User: A tryptophan on a strand, flanked by loops and acidic side chains, marks this site on RlmB, a 23S rRNA (guanosine-2'-O)-methyltransferase from Bacillota.

The target sequence is: MSRALIGRNPVKEALKADQPLNKIYISQKLSSGSAGEIKAMAKERGIPVQAVEKQRLDQLAQGGNHQGVVAVAAAKEYADLDDLVVGKAAGRFPLLVLLDEINDPRNLGAILRTADAAGVDGVVIPRRRAVALTSAVAKTSAGAVEYVPVARVTNMVRTMDYLKEKGFWIAGAHGTGEQIYWDADFNVPLAIVVGGEDKGLSRLIRSKCDFLVQMPMAGRVGSLNASVAVALLLYEVLRQRRRD

The starting minibinder, of 75 residues, is: MRRFDFLSREYLPDALRELRRYRDPEKYREARRILREAAYLVWLAKNEKDPEESKEYRELARRLYEAFEELVEEQ

This is the structural model for those sequences.
Amino acid sequence: MSRALIGRNPVKEALKADQPLNKIYISQKLSSGSAGEIKAMAKERGIPVQAVEKQRLDQLAQGGNHQGVVAVAAAKEYADLDDLVVGKAAGRFPLLVLLDEINDPRNLGAILRTADAAGVDGVVIPRRRAVALTSAVAKTSAGAVEYVPVARVTNMVRTMDYLKEKGFWIAGAHGTGEQIYWDADFNVPLAIVVGGEDKGLSRLIRSKCDFLVQMPMAGRVGSLNASVAVALLLYEVLRQRRRD
Amino acid sequence: MRRFDFLSREYLPDALRELRRYRDPEKYREARRILREAAYLVWLAKNEKDPEESKEYRELARRLYEAFEELVEEQ
């Protein structure tokens, strides 16, 4: 259940207590002194802060006295990306999933459920323009959210470069892929990147992948649901890795 | 071939692309096994805190890439 924390003091206390937060909304008219401590603590913890008009805060507070500040709680604490790169088990290739602009909580929940089933070491999402770990995501994940670490990152391209430096190979799914996904070799330290529901992977993200894979489409509809595409890719990885 | 740049991001994709041309299934499997082991050792080296173990993993990966290069050049 995603909860709103309403008011300056409740939000400051949540930040001091390291409670998991998805986002903080601050009034555009709040003075820099009144907002500065909250902004500084949020920045230190990597929590997005958005300046909004009073009417938006009134809606988020549902009539409560927000004093210019509302925070939204996360369903689970986010993982540190650096912890994900070492993998879960010795002797196994690591496997990460990178999601760019997945906005539907049902898709993220389904992806988490599949990631748990396939033994994924972590899922990485952007801090902005993506669905966060909300109660809706937790529900649709069928409990998988408790077992699959989720990290948030500010810049997906920089994250891809970082993972390459750490020895990961990055596979992207796109219709321009040079090979069909079941022909690719996934028996390497691997991150799979999947783009948003509407536009898929941007040109820049595609250019940062080590290889691109396509999914053959026999019908008239040109794309698959994002969670379905992830599931097919993850289970092909699982199939290949079980063979040798 | 770039024999001393086995930590290069481009080495493994280029090697895998070359492997797609093999017609001998047994040589193909051996070459892929070598590259997969090398990729794993590179990942270990890049994430190992102990510098001596990291160095050992890098040396093992180098030997595997050299064996791969010799296998490919026998073509």
């Amino acid at each position: 259940m995603s909860r709103a924390l309403i008011g300056r003091n409740p939000v400051k206390e949540a930040l001091k207590a390291d409670q998991p937060l998805n986002k903080i909304y601050i009034s555009q008219k709040l003075s820099s002194g009144s907002a500065g401590e909250i902004k500084a603590m949020a920045k230190e913890r990597g929590i997005p802060v958005q300046a909004v008009e009073k009417q938006r805060l009134d809606q988020l507070a549902q009539g409560g006295n927000h004093q210019g500040v509302v925070a939204v709680a996360a369903a689970k604490e986010y993982a540190d990306l650096d912890d994900l790169v070492v993998g879960k088990a010795a002797g196994r290739f690591p496997l990460l999933v990178l999601l760019d602009e997945i906005n539907d909580p049902r898709n993220l929940g389904a992806i988490l459920r599949t990631a748990d089933a396939a033994g994924v070491d972590g899922v990485v999402i952007p801090r902005r323009r993506a669905v966060a770990l909300t109660s809706a995501v937790a529900k649709t994940s069928a409990g998988a959210v408790e077992y699959v670490p989720v990290a948030r990152v500010t810049n997906m391209v920089r994250t891809m470069d970082y993972l390459k430096e750490k020895g990961f190979w990055i596979a992207g799914a796109h219709g321009t892929g040079e090979q069909i996904y079941w022909d690719a070799d996934f028996n390497v330290p691997l991150a799979i990147v999947v783009g948003g529901e509407d536009k898929g992977l941007s040109r820049l993200i595609r250019s940062k992948c080590d290889f691109l894979v396509q999914m053959p489409m026999a019908g008239r509809v040109g794309s698959l649901n994002a969670s379905v595409a992830v599931a097919l890719l993850l289970y092909e990885v699982l199939r290949q890795r079980r063979r040798d | 071939m770039r024999r001393f740049d086995f930590l290069s991001r481009e080495y493994l994709p280029d090697a895998l692309r070359e492997l797609r041309r093999y017609r001998d299934p047994e040589k193909y499997r051996e070459a892929r096994r070598i590259l997969r082991e090398a990729a794993y050792l590179v990942w270990l080296a890049k994430n190992e805190k102990d510098p001596e173990e990291s160095k050992e993993y890098r040396e093992l990966a180098r030997r595997l890439y050299e064996a791969f290069e010799e296998l490919v050049e026998e073509q």

How do they meet?

Expert: Every structure and binding effect here is predicted by computation, not measured in a laboratory. The binder's first helix lays Leu12 and Pro13 against that tryptophan, the target's Trp169. Its second helix sets Tyr40 and Trp43 against the target's loops.

User: Call the best design so far the parent. Does R17K with R20E help, hurt or make no difference?

Expert: It is predicted to hurt. In the parent's first helix, Arg20 hydrogen-bonds to the target's Gln179, while Arg17 has no steady partner. The mutant cannot be placed reliably. Losing the Arg20 bond is a plausible cause, but the two mutations are not separated.

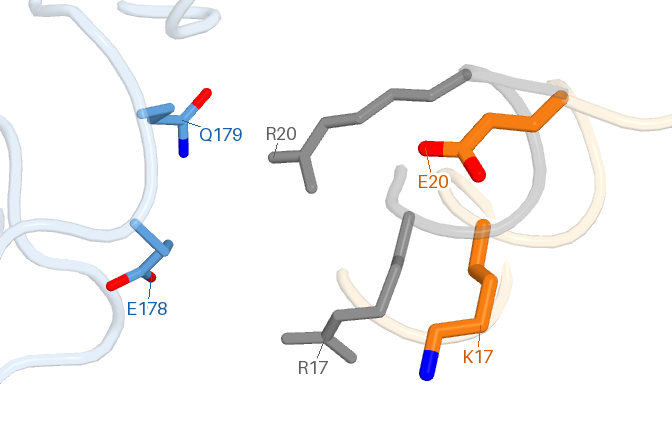
R20E and R17K near the target's Glu178 and Gln179, with old side chains gray, new ones orange and target residues blue. Throughout, dashed lines are the polar contacts of just the one model drawn; the text counts only contacts that most of the models share.

User: How would you characterise the impact of L16R on the bound state?

Expert: The modelled bound state is about as stable as before. Binder Leu16 only grazes the target's Asp185, whereas arginine lies against its Trp169 and Phe211. These contacts bring no clear gain, so the parent stays.

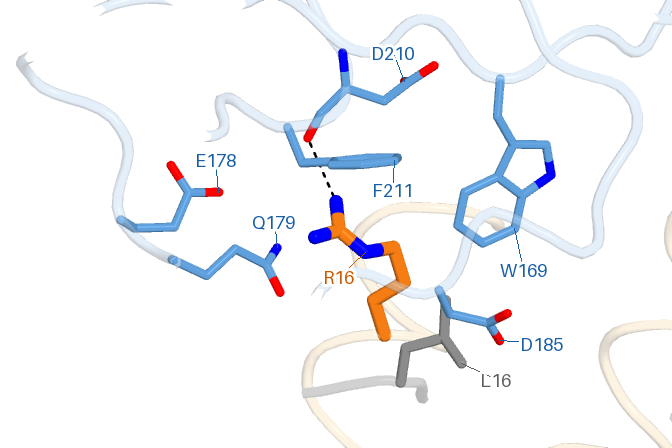
L16R among the target's Trp169, Asp185 and Phe211.

User: Does R17V with K46E retain, exceed or fall short of the parent's binding?

Expert: It falls short in the prediction, with no dependable placement. Binder Lys46, on the second helix, normally bonds to the backbone of the target's Glu165 and rests on its Lys166. A glutamate might be repelled by Glu165, though R17V could also contribute.

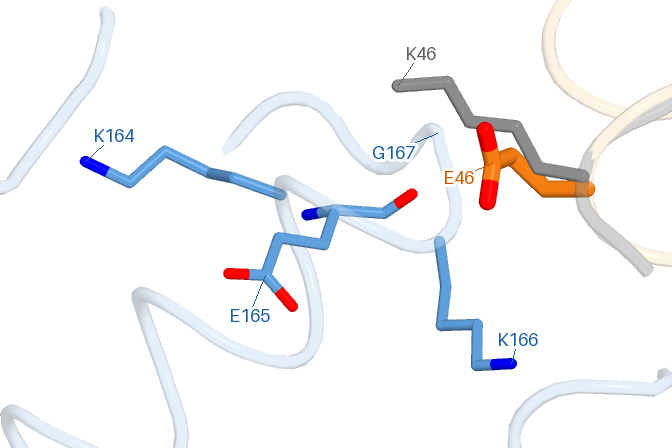
K46E beside the target's Glu165 and Lys166.

User: Would the binder bind better or worse after Y40M with N47Y?

Expert: Worse, as modelled. Binder Tyr40 lies on the target's Gly91 and Phe93 and hydrogen-bonds to the Gly91 backbone, while binder Asn47 bonds to the backbone of target Lys166. The new contacts are uncertain, but methionine lacks the hydroxyl, and tyrosine may be too bulky to replace asparagine.

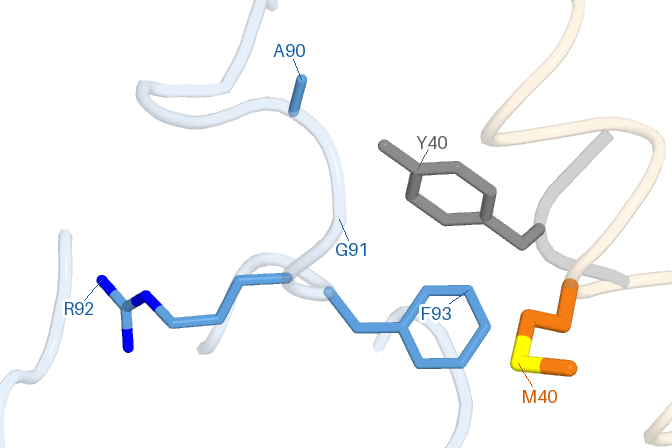
Y40M against the target loop from Ala90 to Phe93.

User: Classify the effect of R9K with K46E on affinity: enhancing, neutral or detrimental?

Expert: Detrimental to predicted affinity, and no convincing complex emerges. Binder Arg9, on the first helix, touches the target's Lys164, bonds to its Phe168 backbone and forms a salt bridge with its Asp210. The binder's Lys46 contacts are at stake too, so this design alone cannot assign the loss.

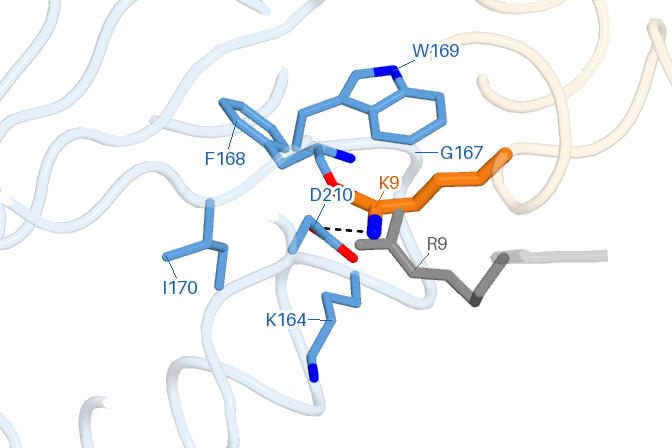
R9K near the target's Lys164, Phe168 and Asp210.

User: I'm curious whether Y40D leaves the target bound more firmly than the parent does.

Expert: No, less firmly, by prediction, and the binder's position becomes uncertain. Aspartate is short and charged, so it probably can neither cover the target's Phe93 nor reach its Gly91 backbone as tyrosine does.

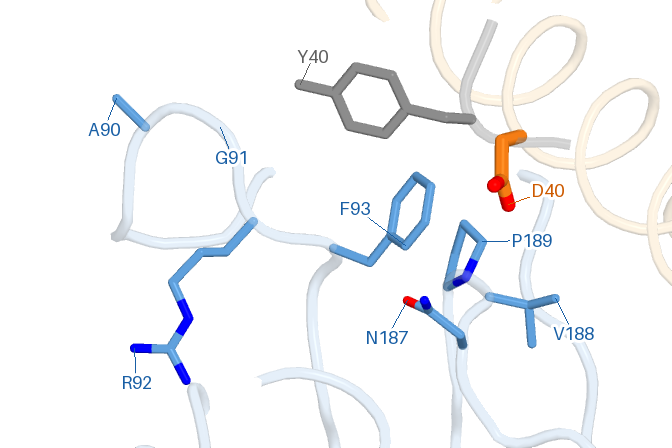
Y40D near the target's Gly91, Phe93 and Pro189.

User: Rate L12E with N47S: helps, hurts or neutral?

Expert: It hurts computed binding, leaving no trustworthy arrangement to inspect. Glutamate puts a charge where binder Leu12 covers the target's Trp169, and serine may be too short to keep Asn47's bond to the target's Lys166 backbone. Either could account for the loss.

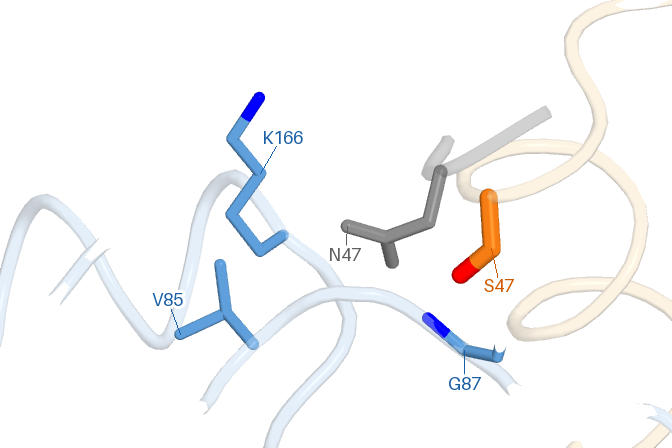
N47S near the target's Val85, Gly87 and Lys166.

User: What do W43S and K46L together do to the bound state?

Expert: They are predicted to destabilise it. Binder Trp43 nestles among the target's Val86, Pro94, Gly167, Phe168 and Pro189 and bonds to its Val85 backbone. The mutant's geometry is unresolved, but serine would probably leave that largely nonpolar pocket empty, and leucine lacks Lys46's hydrogen-bonding tip.

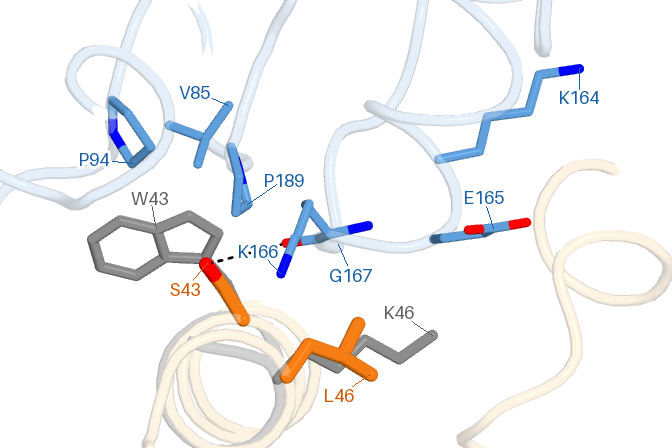
W43S and K46L with the target's Val85, Pro94, Glu165, Lys166 and Pro189.

User: Does R9P with L16I exceed the parent's binding, retain it or fall short?

Expert: It is expected to retain it. Proline gives up Arg9's bonds to the target's Phe168 and Asp210 and rests on its Lys164 and Glu165, while binder Ile16 reaches target Trp169. Those bonds may be dispensable, or the new packing may offset their loss. The starting design remains the parent.

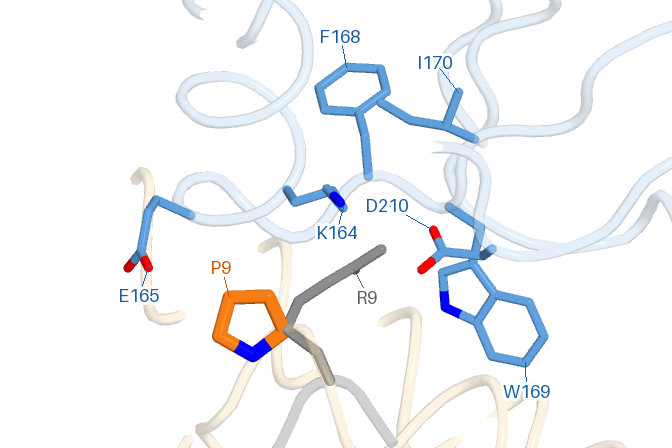
R9P near the target's Lys164, Glu165 and Asp210.

User: Would binding be better or worse after Y40L with K46D?

Expert: Worse, as modelled, with no reliable placement on the target. Leucine cannot make Tyr40's bond to the target's Gly91 backbone, and aspartate in place of binder Lys46 would bring a negative charge near target Glu165. Their shares of the loss are unknown.

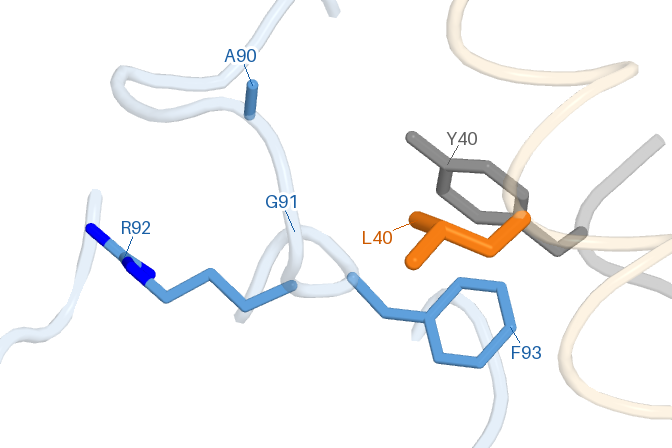
Y40L beside the target's Gly91 and Phe93.

User: Is the effect of R9K alone on affinity enhancing, neutral or detrimental?

Expert: It enhances predicted affinity, and this design becomes the parent. Binder Lys9 holds none of arginine's contacts with the target's Lys164, Phe168 and Asp210, and makes no steady new ones, so the contacts do not explain the gain. The result does point to K46E as the liability in their earlier pairing. In this new parent, binder Leu16 rests on the target's Trp169, and binder Pro13 no longer has a steady contact.

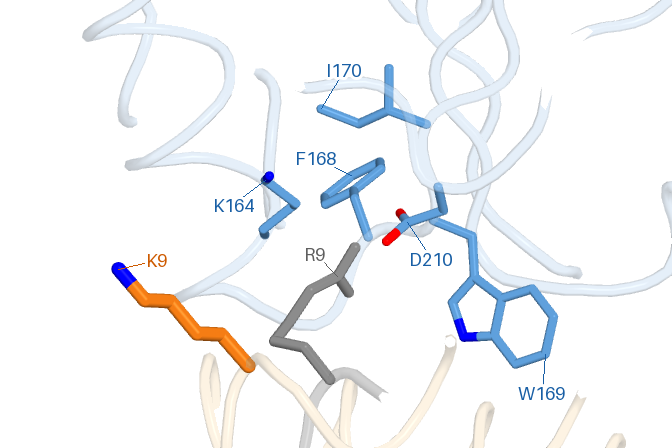
R9K with the target's Lys164, Phe168, Trp169 and Asp210.

User: Does L16F with W43Y hold the target more firmly than that parent?

Expert: No, about as firmly, as computed, so neither mutation is kept. Binder Phe16 stays on the target's Trp169 and adds its Val188. Binder Tyr43 fills much the same pocket as tryptophan, bonding to the backbone of target Val86 as well as Val85. Binder Arg36 also gains a salt bridge to target Asp244, yet the extra contacts yield no clear advantage.

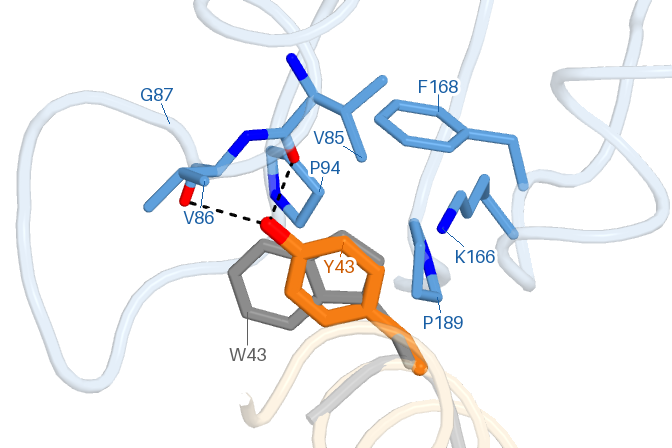
W43Y among the target's Val85, Val86, Pro94, Phe168 and Pro189.

User: Rate P13R with W43Y: helps, hurts or neutral?

Expert: It helps predicted binding greatly, and both mutations enter the parent. Unlike the proline, binder Arg13 hydrogen-bonds to the backbone of target Asp210, and Tyr43 again bonds to the target's Val85 and Val86. Salt bridges also form from binder Lys9 to Asp210 and from binder Arg36 to target Asp244. The previous design hints that Arg13 matters, but neither mutation is tested alone.

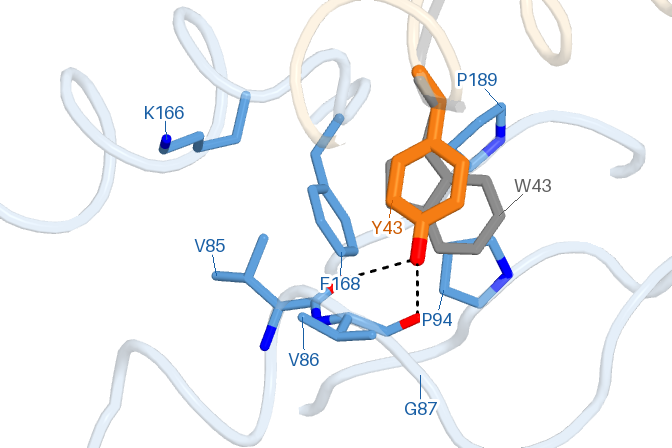
W43Y beside the target's Val85, Val86, Gly87 and Pro94.

User: How do R3S and R36G together affect the bound state?

Expert: The modelled bound state is stabilised, and both are carried forward. Binder position 3, in a loop, has no steady target contact either way. On the second helix, Gly36 gives up arginine's salt bridges to the target's Asp185 and Asp244 and only brushes its Phe93 and Asn187. Binder Leu16 and Arg20 now lean on target Asp185 and Asp183 respectively, while binder Lys46 loses its packing on target Glu165. Removing bulk may let the helices settle differently, though R3S cannot be excluded.

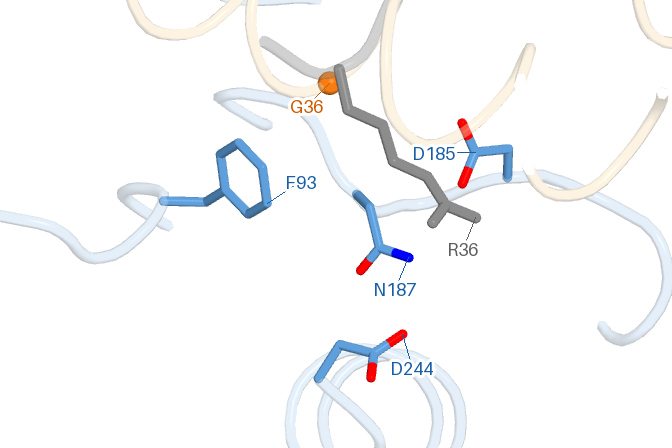
R36G near the target's Phe93, Asp185, Asn187 and Asp244.

User: Does G36E retain, exceed or fall short of this parent's binding?

Expert: It is predicted to fall short. Glutamate presses against the target's Asp185 and Asn187, and binder Leu16 loses its contact with Asp185. Repulsion between the neighbouring carboxylates is a likely cause, perhaps along with the restored bulk.

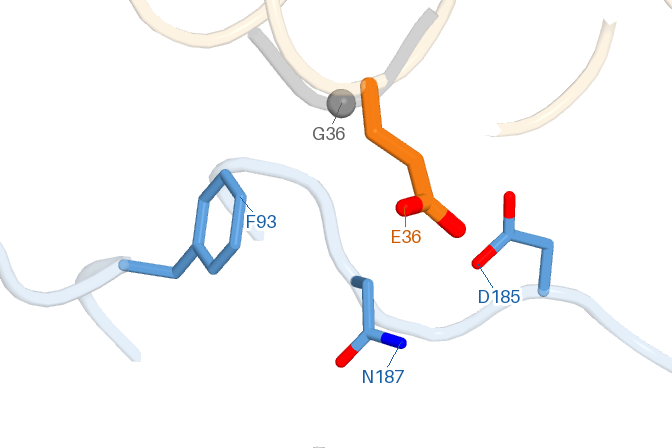
G36E beside the target's Phe93, Asp185 and Asn187.

User: Would the binder bind better or worse after Y22M with G36E?

Expert: Far worse, by prediction, with no credible bound arrangement. The drop exceeds that of G36E alone, which implicates Y22M in this pairing. Binder Tyr22, on the first helix, has no steady target contact, so it may instead support the binder's own fold.

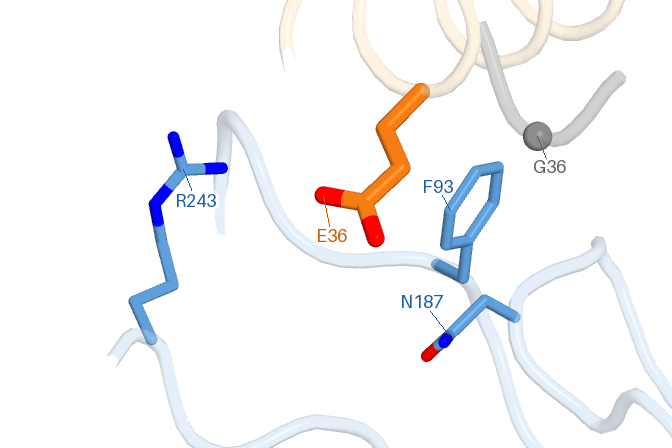
G36E near the target's Phe93, Asn187 and Arg243.

User: Which design is best overall?

Expert: The one carrying R3S, R9K, P13R, R36G and W43Y. It is predicted to bind far better than the start, with a confidently modelled interface.

Its sequence is: MRSFDFLSKEYLRDALRELRRYRDPEKYREARRILGEAAYLVYLAKNEKDPEESKEYRELARRLYEAFEELVEEQ

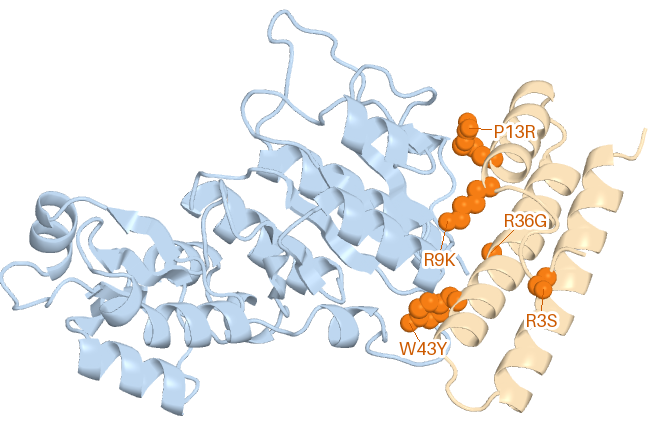
The whole final complex, with the target pale blue, the binder pale orange and side chains that differ from the start as orange spheres.

User: What does this target want from a binder?

Expert: On the first helix, the predictions favor nonpolar Leu12 against the target's Trp169, with positive side chains around it: Lys9, Arg13 and Arg20 pair with the target's Asp210, Glu178 and Asp183 respectively. Binder position 16 appears tolerant.

On the second helix, they favor aromatic rings that also hydrogen-bond to the target's backbone, with Tyr40 at the target's Gly91 and Phe93, and Tyr43 in the pocket lined by its Pro94, Phe168 and Pro189. Binder Arg32 pairs with target Asp185, binder Lys46 and Asn47 hold the backbone of target Glu165 and Lys166, and glycine suits position 36.

They disfavor acidic residues at binder positions 36, 40 and 46. Less certainly, because the evidence comes from paired mutations, they also argue against acids at 12 and 20, a small side chain at 43 and replacing Tyr22.